Client: Which surface of the target does this nanobody cover? The target is a clan AA aspartic protease from Candidatus Gottesmanbacteria.

Target sequence: MIYLSASHHPHAKVHVKFNNTWSTVDCLIDTGFSSGIALPVKYLSLINERAKWRQSFELADGSLVELDVYKLSIRYADKTKIVSAIFSQGKDALLGVEFLDGYSLFLDLKNYKVSLS

Starting nanobody: EVQLVESGGGLVQPGGSLRLSCAASGFTSSDYRMAWFRQAPGKEREGVSGIRISDGSTYYADSVKGRFTISSDNAKNTVYLQMNSLRPEDTAVYYCARSRYPSSYHGGYHPIAYWGKGTLVTVSS

Folding the sequences together gives this model.
């Protein structure tokens, strides 16, 4: 499901596979985020997988950090995609360009419409 | 072709100073952030300092605040790291780095995509 929040930000509810269990995660669609998904750190306890690599990131406040990068399965509509995932201190899950690649994102703030097809 | 070239590394005594330079070329955007990272032998790479080119805003890791100063010369596409009051624990290979997207493009997490080859700084008596 894809929708505009009360503050007019685009959101998508996707299914993320944690270990062997699919969970619904409400994500902010973030075209400024290059990877697949960023998840609040509370979800980290739900996976038994080891990180695939470490990568350097610049945060919005300019700080420079090293983060573990995981590969996670995300299901949206009838499609499943394996993407790069990081776990963040933020409260919001972010859905990034690596996931969005291959979709058409339409955002009309004049008519309050959003679609991802 | 995107290139980041560091220079200015060397051997220095504790308490001394060095100035590192990073010349950037092949980038098409004028509003970006440049950063310095370092990696000591046997240790994880860590962020040291960063600067947003458009407004000069800076970031410093706690371990270097008050001792290191990052600056830029936009006419030369060059970023500098002035390192003062150097300590043996500052010994590392220092890397110039840049995120893939301009600094005005917000979204929370910007993977560092471009790296220089590094310049060695040794602080030893």

Consultant: It covers the target's strands and loop from R54 to L67, plus a neighbouring patch including F33 and I86. Numbering is sequential along each chain, with no antibody scheme. Every structure and effect here is predicted, and none is measured.

Client: What does P to I at position 111, in the binder's CDR3, do?

Consultant: It is expected to make little difference, so the parent sequence stays. Isoleucine keeps proline's contacts with the target's S34 and F57 and adds Q55.

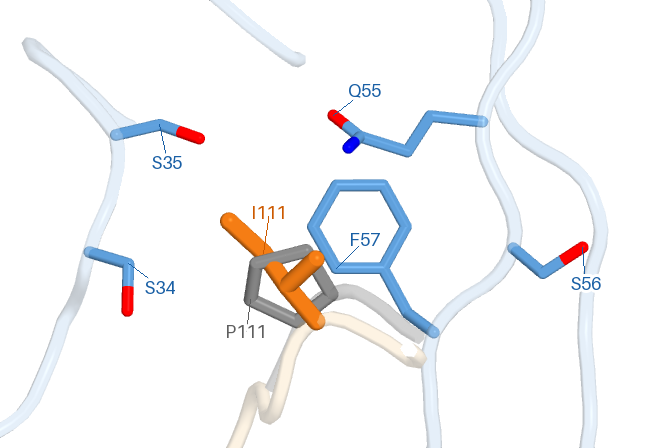
P to I at position 111 near target Q55 and F57, with old side chains gray, new ones orange and target residues blue. Each close-up shows one of several predicted models, with close polar atoms joined by dashes; the discussion ignores those that don't recur across predictions.

Client: What about G to P at position 108, Y to F at position 109 and I to F at position 112?

Consultant: These CDR3 mutations are expected to help, and the candidate becomes the parent sequence. P108 adds packing against target F33 and L94. F109 keeps tyrosine's largely hydrophobic pocket (target F33, F57, L59, L67, I86 and S88) and adds A38 and L94. F112 extends to target E58 and L64. Fuller nonpolar packing is a plausible cause, though no single mutation can take the credit.

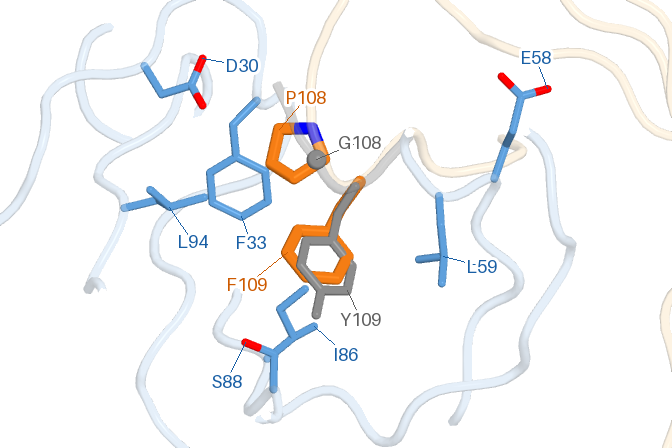
Y to F at position 109 and G to P at position 108, near target F33, L59 and L94.

Client: And Y to F at position 59 with G to L at position 107?

Consultant: The pair is expected to hurt. In CDR2, F59 lies against target G62, S63 and L64 as tyrosine does, while L107 presses on target G32, which glycine only grazes. Binder P111 loses target Q55, but the cause is unclear.

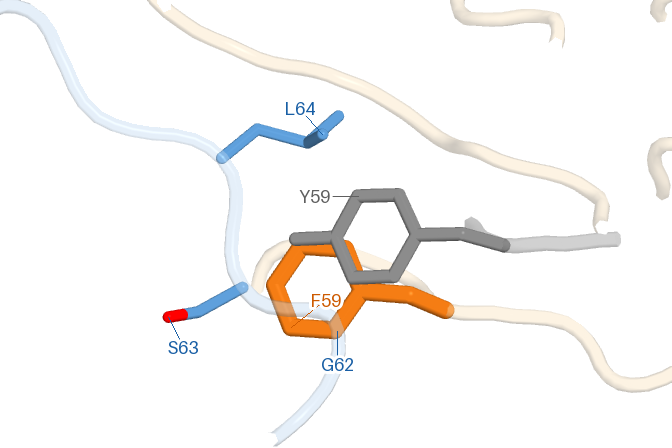
Y to F at position 59, beside target G62, S63 and L64.

Client: Suppose we combine P to I at position 108, F to M at position 109 and P to I at position 111?

Consultant: That is expected to hurt badly. No reliable binding arrangement emerges, so new contacts cannot be read. Losing two rigid prolines and the pocket's aromatic ring together may unsettle CDR3.

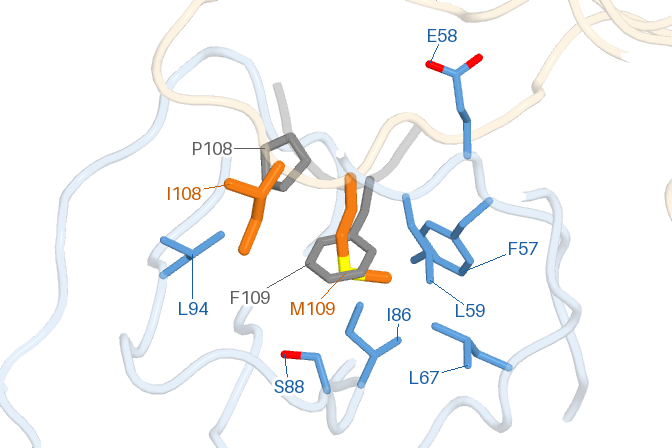
F to M at position 109 and P to I at position 108, near target F57, L59 and L94.

Client: How does S to L at position 29, in CDR1, fare?

Consultant: It is expected to help greatly, giving a new parent sequence. Neither residue holds a lasting target contact, so the effect seems indirect. Binder Y105 gains hydrogen bonds to the backbone of target G32 and S34, while binder R52 and P108 lose theirs to target A60.

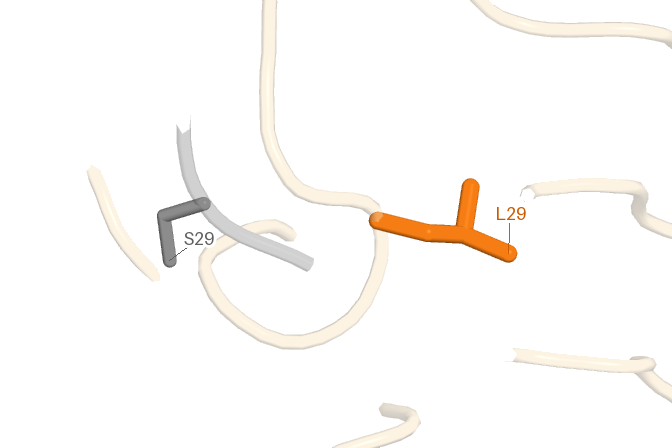
S to L at position 29, with the old binder laid onto the new pose and no target residue close enough to draw.

Client: What does P to I at position 111 do on this background?

Consultant: Here it is expected to hurt. Both residues touch target Q55 and F57, but binder Y105 loses its bond to target S34, despite gains elsewhere. Proline's rigidity may matter more in this pose.

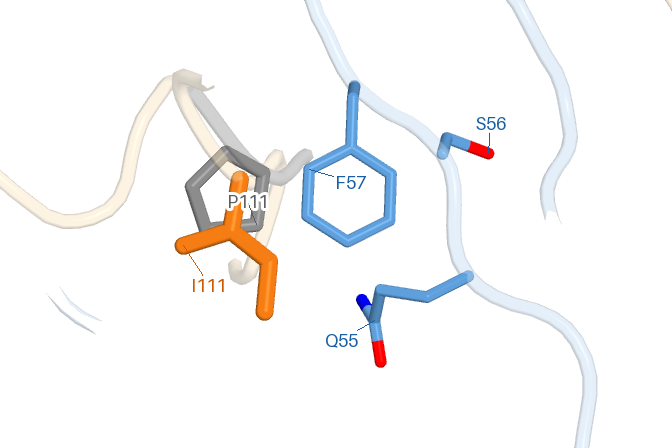
P to I at position 111, beside target Q55, S56 and F57.

Client: How about G to E at position 50, Y to I at position 59 and P to W at position 111?

Consultant: They are expected to hurt severely, leaving no dependable pose. Glutamate puts a charge where glycine skims target L64, and the other mutations replace rings that rest on the target. Any could be responsible.

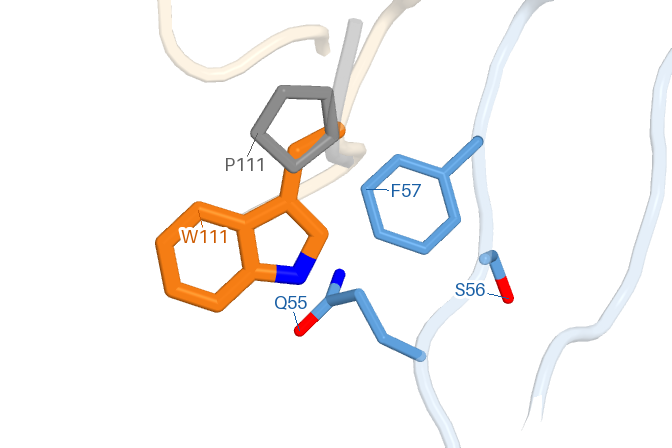
P to W at position 111, laid onto the earlier design's pose near target Q55, S56 and F57.

Client: And R to K at position 100 with H to V at position 110?

Consultant: This candidate is expected to help and becomes the parent sequence. Neither residue at 100 steadily touches the target. V110 keeps histidine's backbone hydrogen bond with target E58, and binder F109 regains target A38. Valine's liking for extended strands may suit this pairing, though the two mutations are not separated.

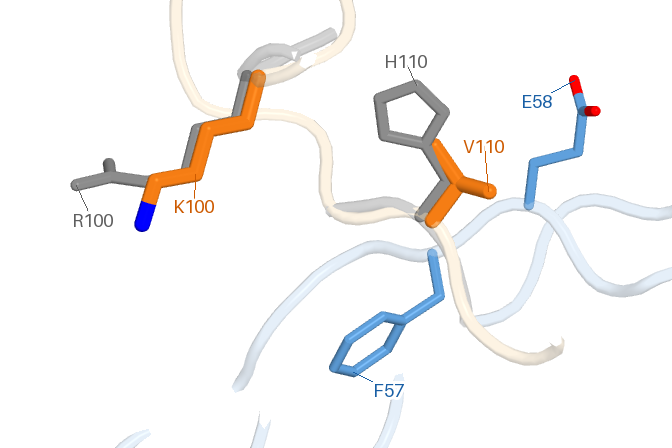
H to V at position 110 and R to K at position 100, with target F57 and E58.

Client: What of G to N at position 50, Y to K at position 59 and G to L at position 107?

Consultant: Together they are expected to hurt. N50 adds hydrogen bonds to target E58 and G62, and L107 meets target G32. However, K59 gives up target L64 and binder Y105 loses both bonds to the target backbone, which may outweigh those gains.

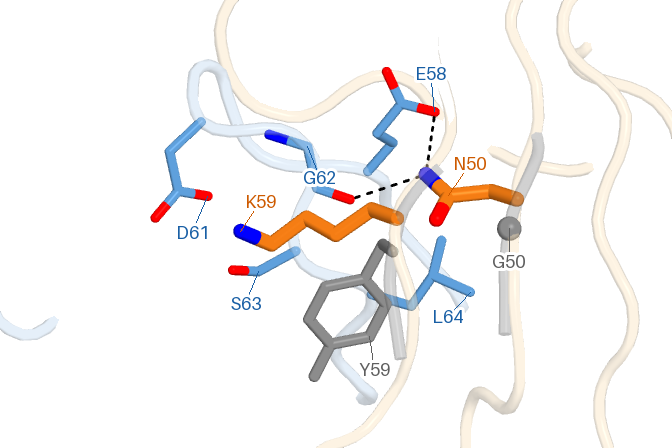
Y to K at position 59 and G to N at position 50, near target E58, G62 and L64.

Client: What happens with V to Y at position 110?

Consultant: Expect it to hurt considerably. Tyrosine retains the backbone bond and adds packing on target E58, so the contacts do not explain the drop. A large ring may fit this site poorly.

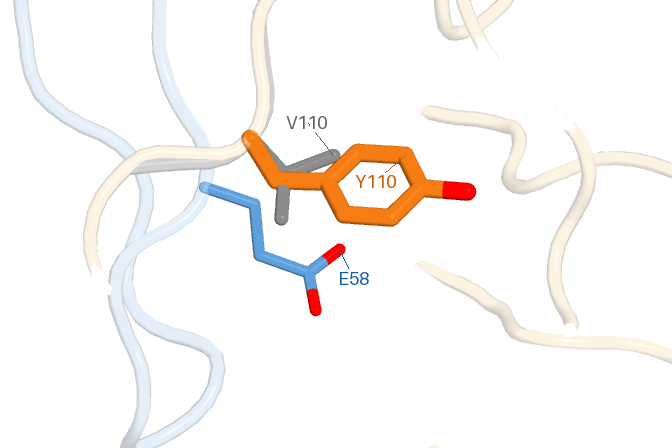
V to Y at position 110, beside target E58.

Client: And Y to F at position 59 alone?

Consultant: No real change is expected, and the parent sequence stands. Either ring covers target G62, S63 and L64, suggesting the hydroxyl is dispensable.

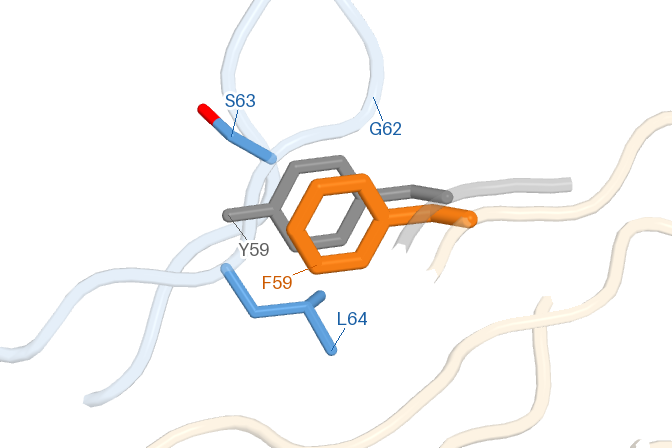
Y to F at position 59, against target G62, S63 and L64.

Client: How does F to W at position 109 do?

Consultant: It is expected to hurt a great deal. Tryptophan gains target L94 but loses L67, and binder P108 loses its own hold on L94. The pocket seems sized for a single ring.

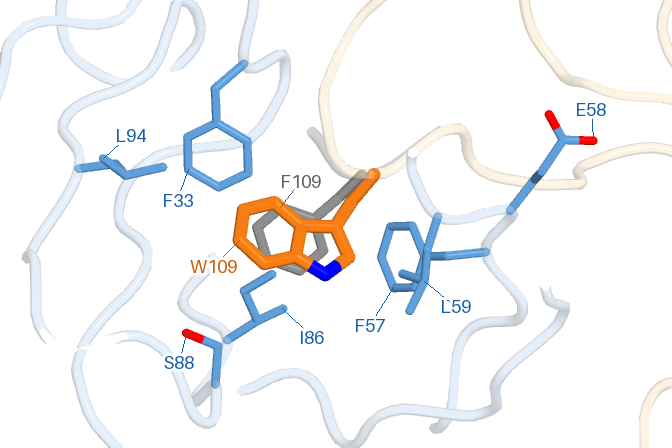
F to W at position 109, among target F33, F57, L59, I86 and L94.

Client: What about R to E at position 33 with V to I at position 110?

Consultant: The combination is expected to hurt. In CDR1, a salt bridge to target E58 gives way to two neighbouring negative charges, a likely penalty. I110 keeps the backbone bond and adds packing on E58.

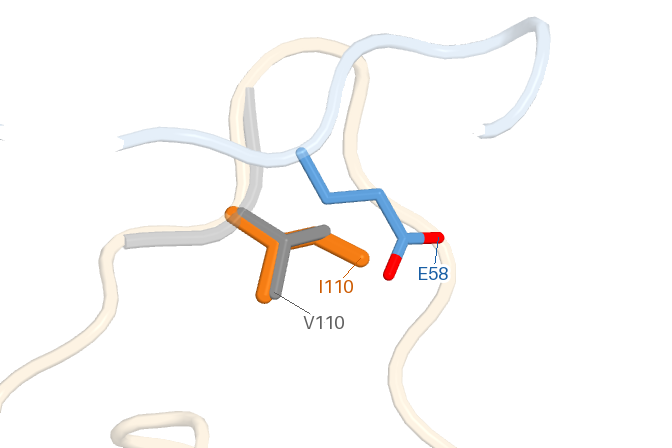
V to I at position 110, next to target E58.

Client: And G to L at position 50, P to Y at position 108 and F to Y at position 109?

Consultant: They are expected to hurt markedly. L50 reaches target E58 and L64, but binder A35 loses L64. Y108 trades target F33 and L94 for D30, G32 and A60, and Y109 loses target A38 and S88. Weakened hydrophobic packing is a plausible cause.

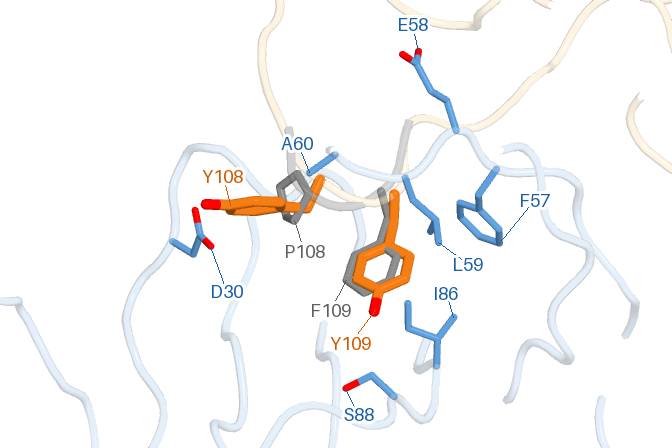
F to Y at position 109 and P to Y at position 108, near target D30, F57 and A60.

Client: What follows from R to E at position 33, G to A at position 50 and V to T at position 110?

Consultant: This candidate is expected to hurt heavily. E33 and A50 make no stable target contact, and T110 merely brushes target S34. Both the salt bridge from 33 and the backbone bond from 110 to target E58 disappear, probably loosening the interface.

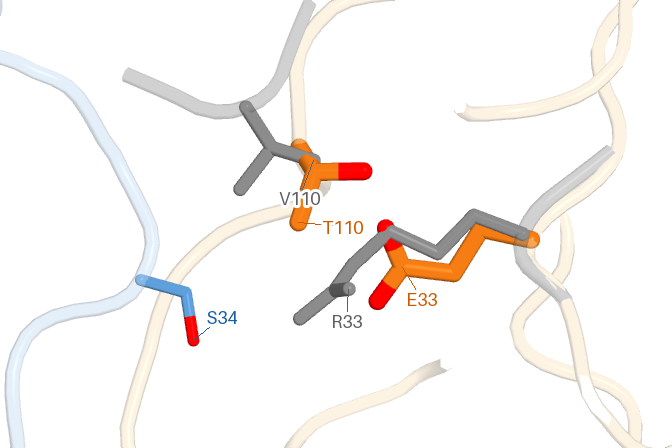
V to T at position 110 and R to E at position 33, with target S34 and the old binder laid onto the new pose.

Client: What about R to M at position 33 by itself?

Consultant: That mutation is expected to hurt. Methionine rests against target E58 but cannot form arginine's salt bridge, which suggests the positive charge matters.

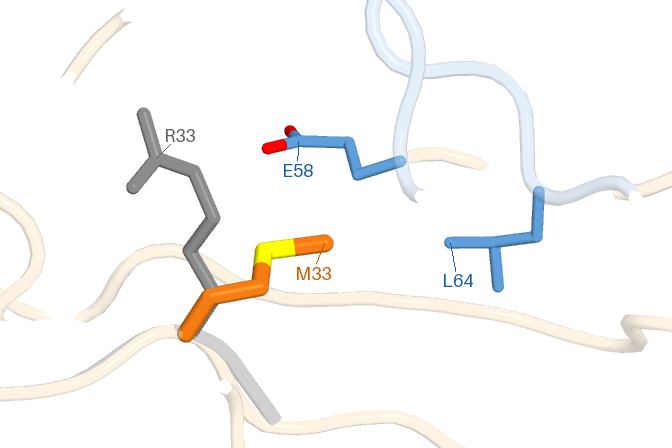
R to M at position 33, near target E58 and L64.

Client: And Y to K at position 59, P to L at position 108 and F to L at position 109?

Consultant: These are expected to hurt sharply. K59 loses target L64, and L108 swaps packing on target F33 and L94 for a backbone bond to A60. L109 misses target A38, L67 and S88, apparently underfilling the pocket.

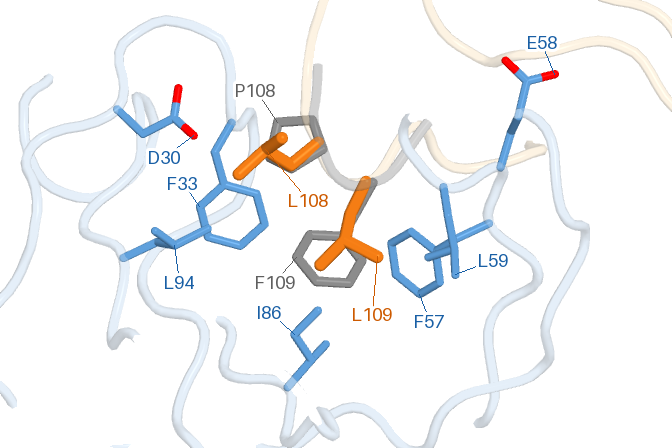
F to L at position 109 and P to L at position 108, near target F33, F57 and L94.

Client: How about G to I at position 50, Y to P at position 101 and F to L at position 109?

Consultant: The set is expected to hurt substantially. I50 touches target E58 and L64 while binder A35 loses L64, and P101 abandons tyrosine's contact with target S34. L109 retains only target F33, F57 and I86, again suggesting an underfilled pocket.

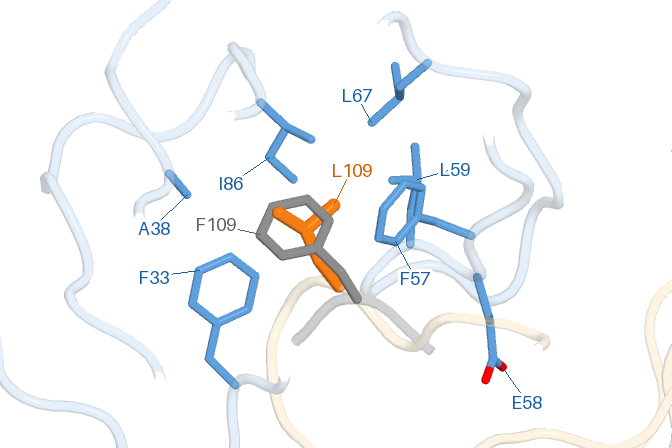
F to L at position 109, among target F33, F57, L67 and I86.

Client: Which design comes out best, and what does this target want?

Consultant: The best carries L29, K100, P108, F109, V110 and F112. It is expected to help greatly over the start, with a confidently predicted interface.

Final sequence: EVQLVESGGGLVQPGGSLRLSCAASGFTLSDYRMAWFRQAPGKEREGVSGIRISDGSTYYADSVKGRFTISSDNAKNTVYLQMNSLRPEDTAVYYCARSKYPSSYHGPFVPFAYWGKGTLVTVSS

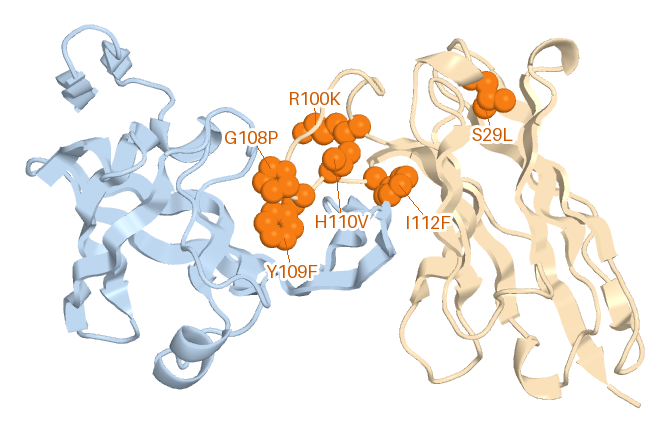
The final complex, with the target pale blue, the binder pale orange and side chains that differ from the start as orange spheres.

Consultant: The predictions favor a CDR3 that pairs backbones with target S56 and E58, using compact valine at binder position 110 and phenylalanine at 112. Phenylalanine at 109 fills the hydrophobic pocket, with prolines at 108 and 111, while binder Y105 bonds to target G32 and S34. Leucine at 29 seems to help indirectly.

They also favor arginine at 33 facing target E58 and an aromatic ring at 59 over target L64. Binder R52, E44 and R45 retain salt bridges to target E58, R54 and E66, respectively. The mutations to avoid are tryptophan at 109, tyrosine at 110 and loss of the positive charge at 33. Replacing glycine at 50 or 107, or putting leucine at 109, also looks unfavorable, though these appear only in combinations.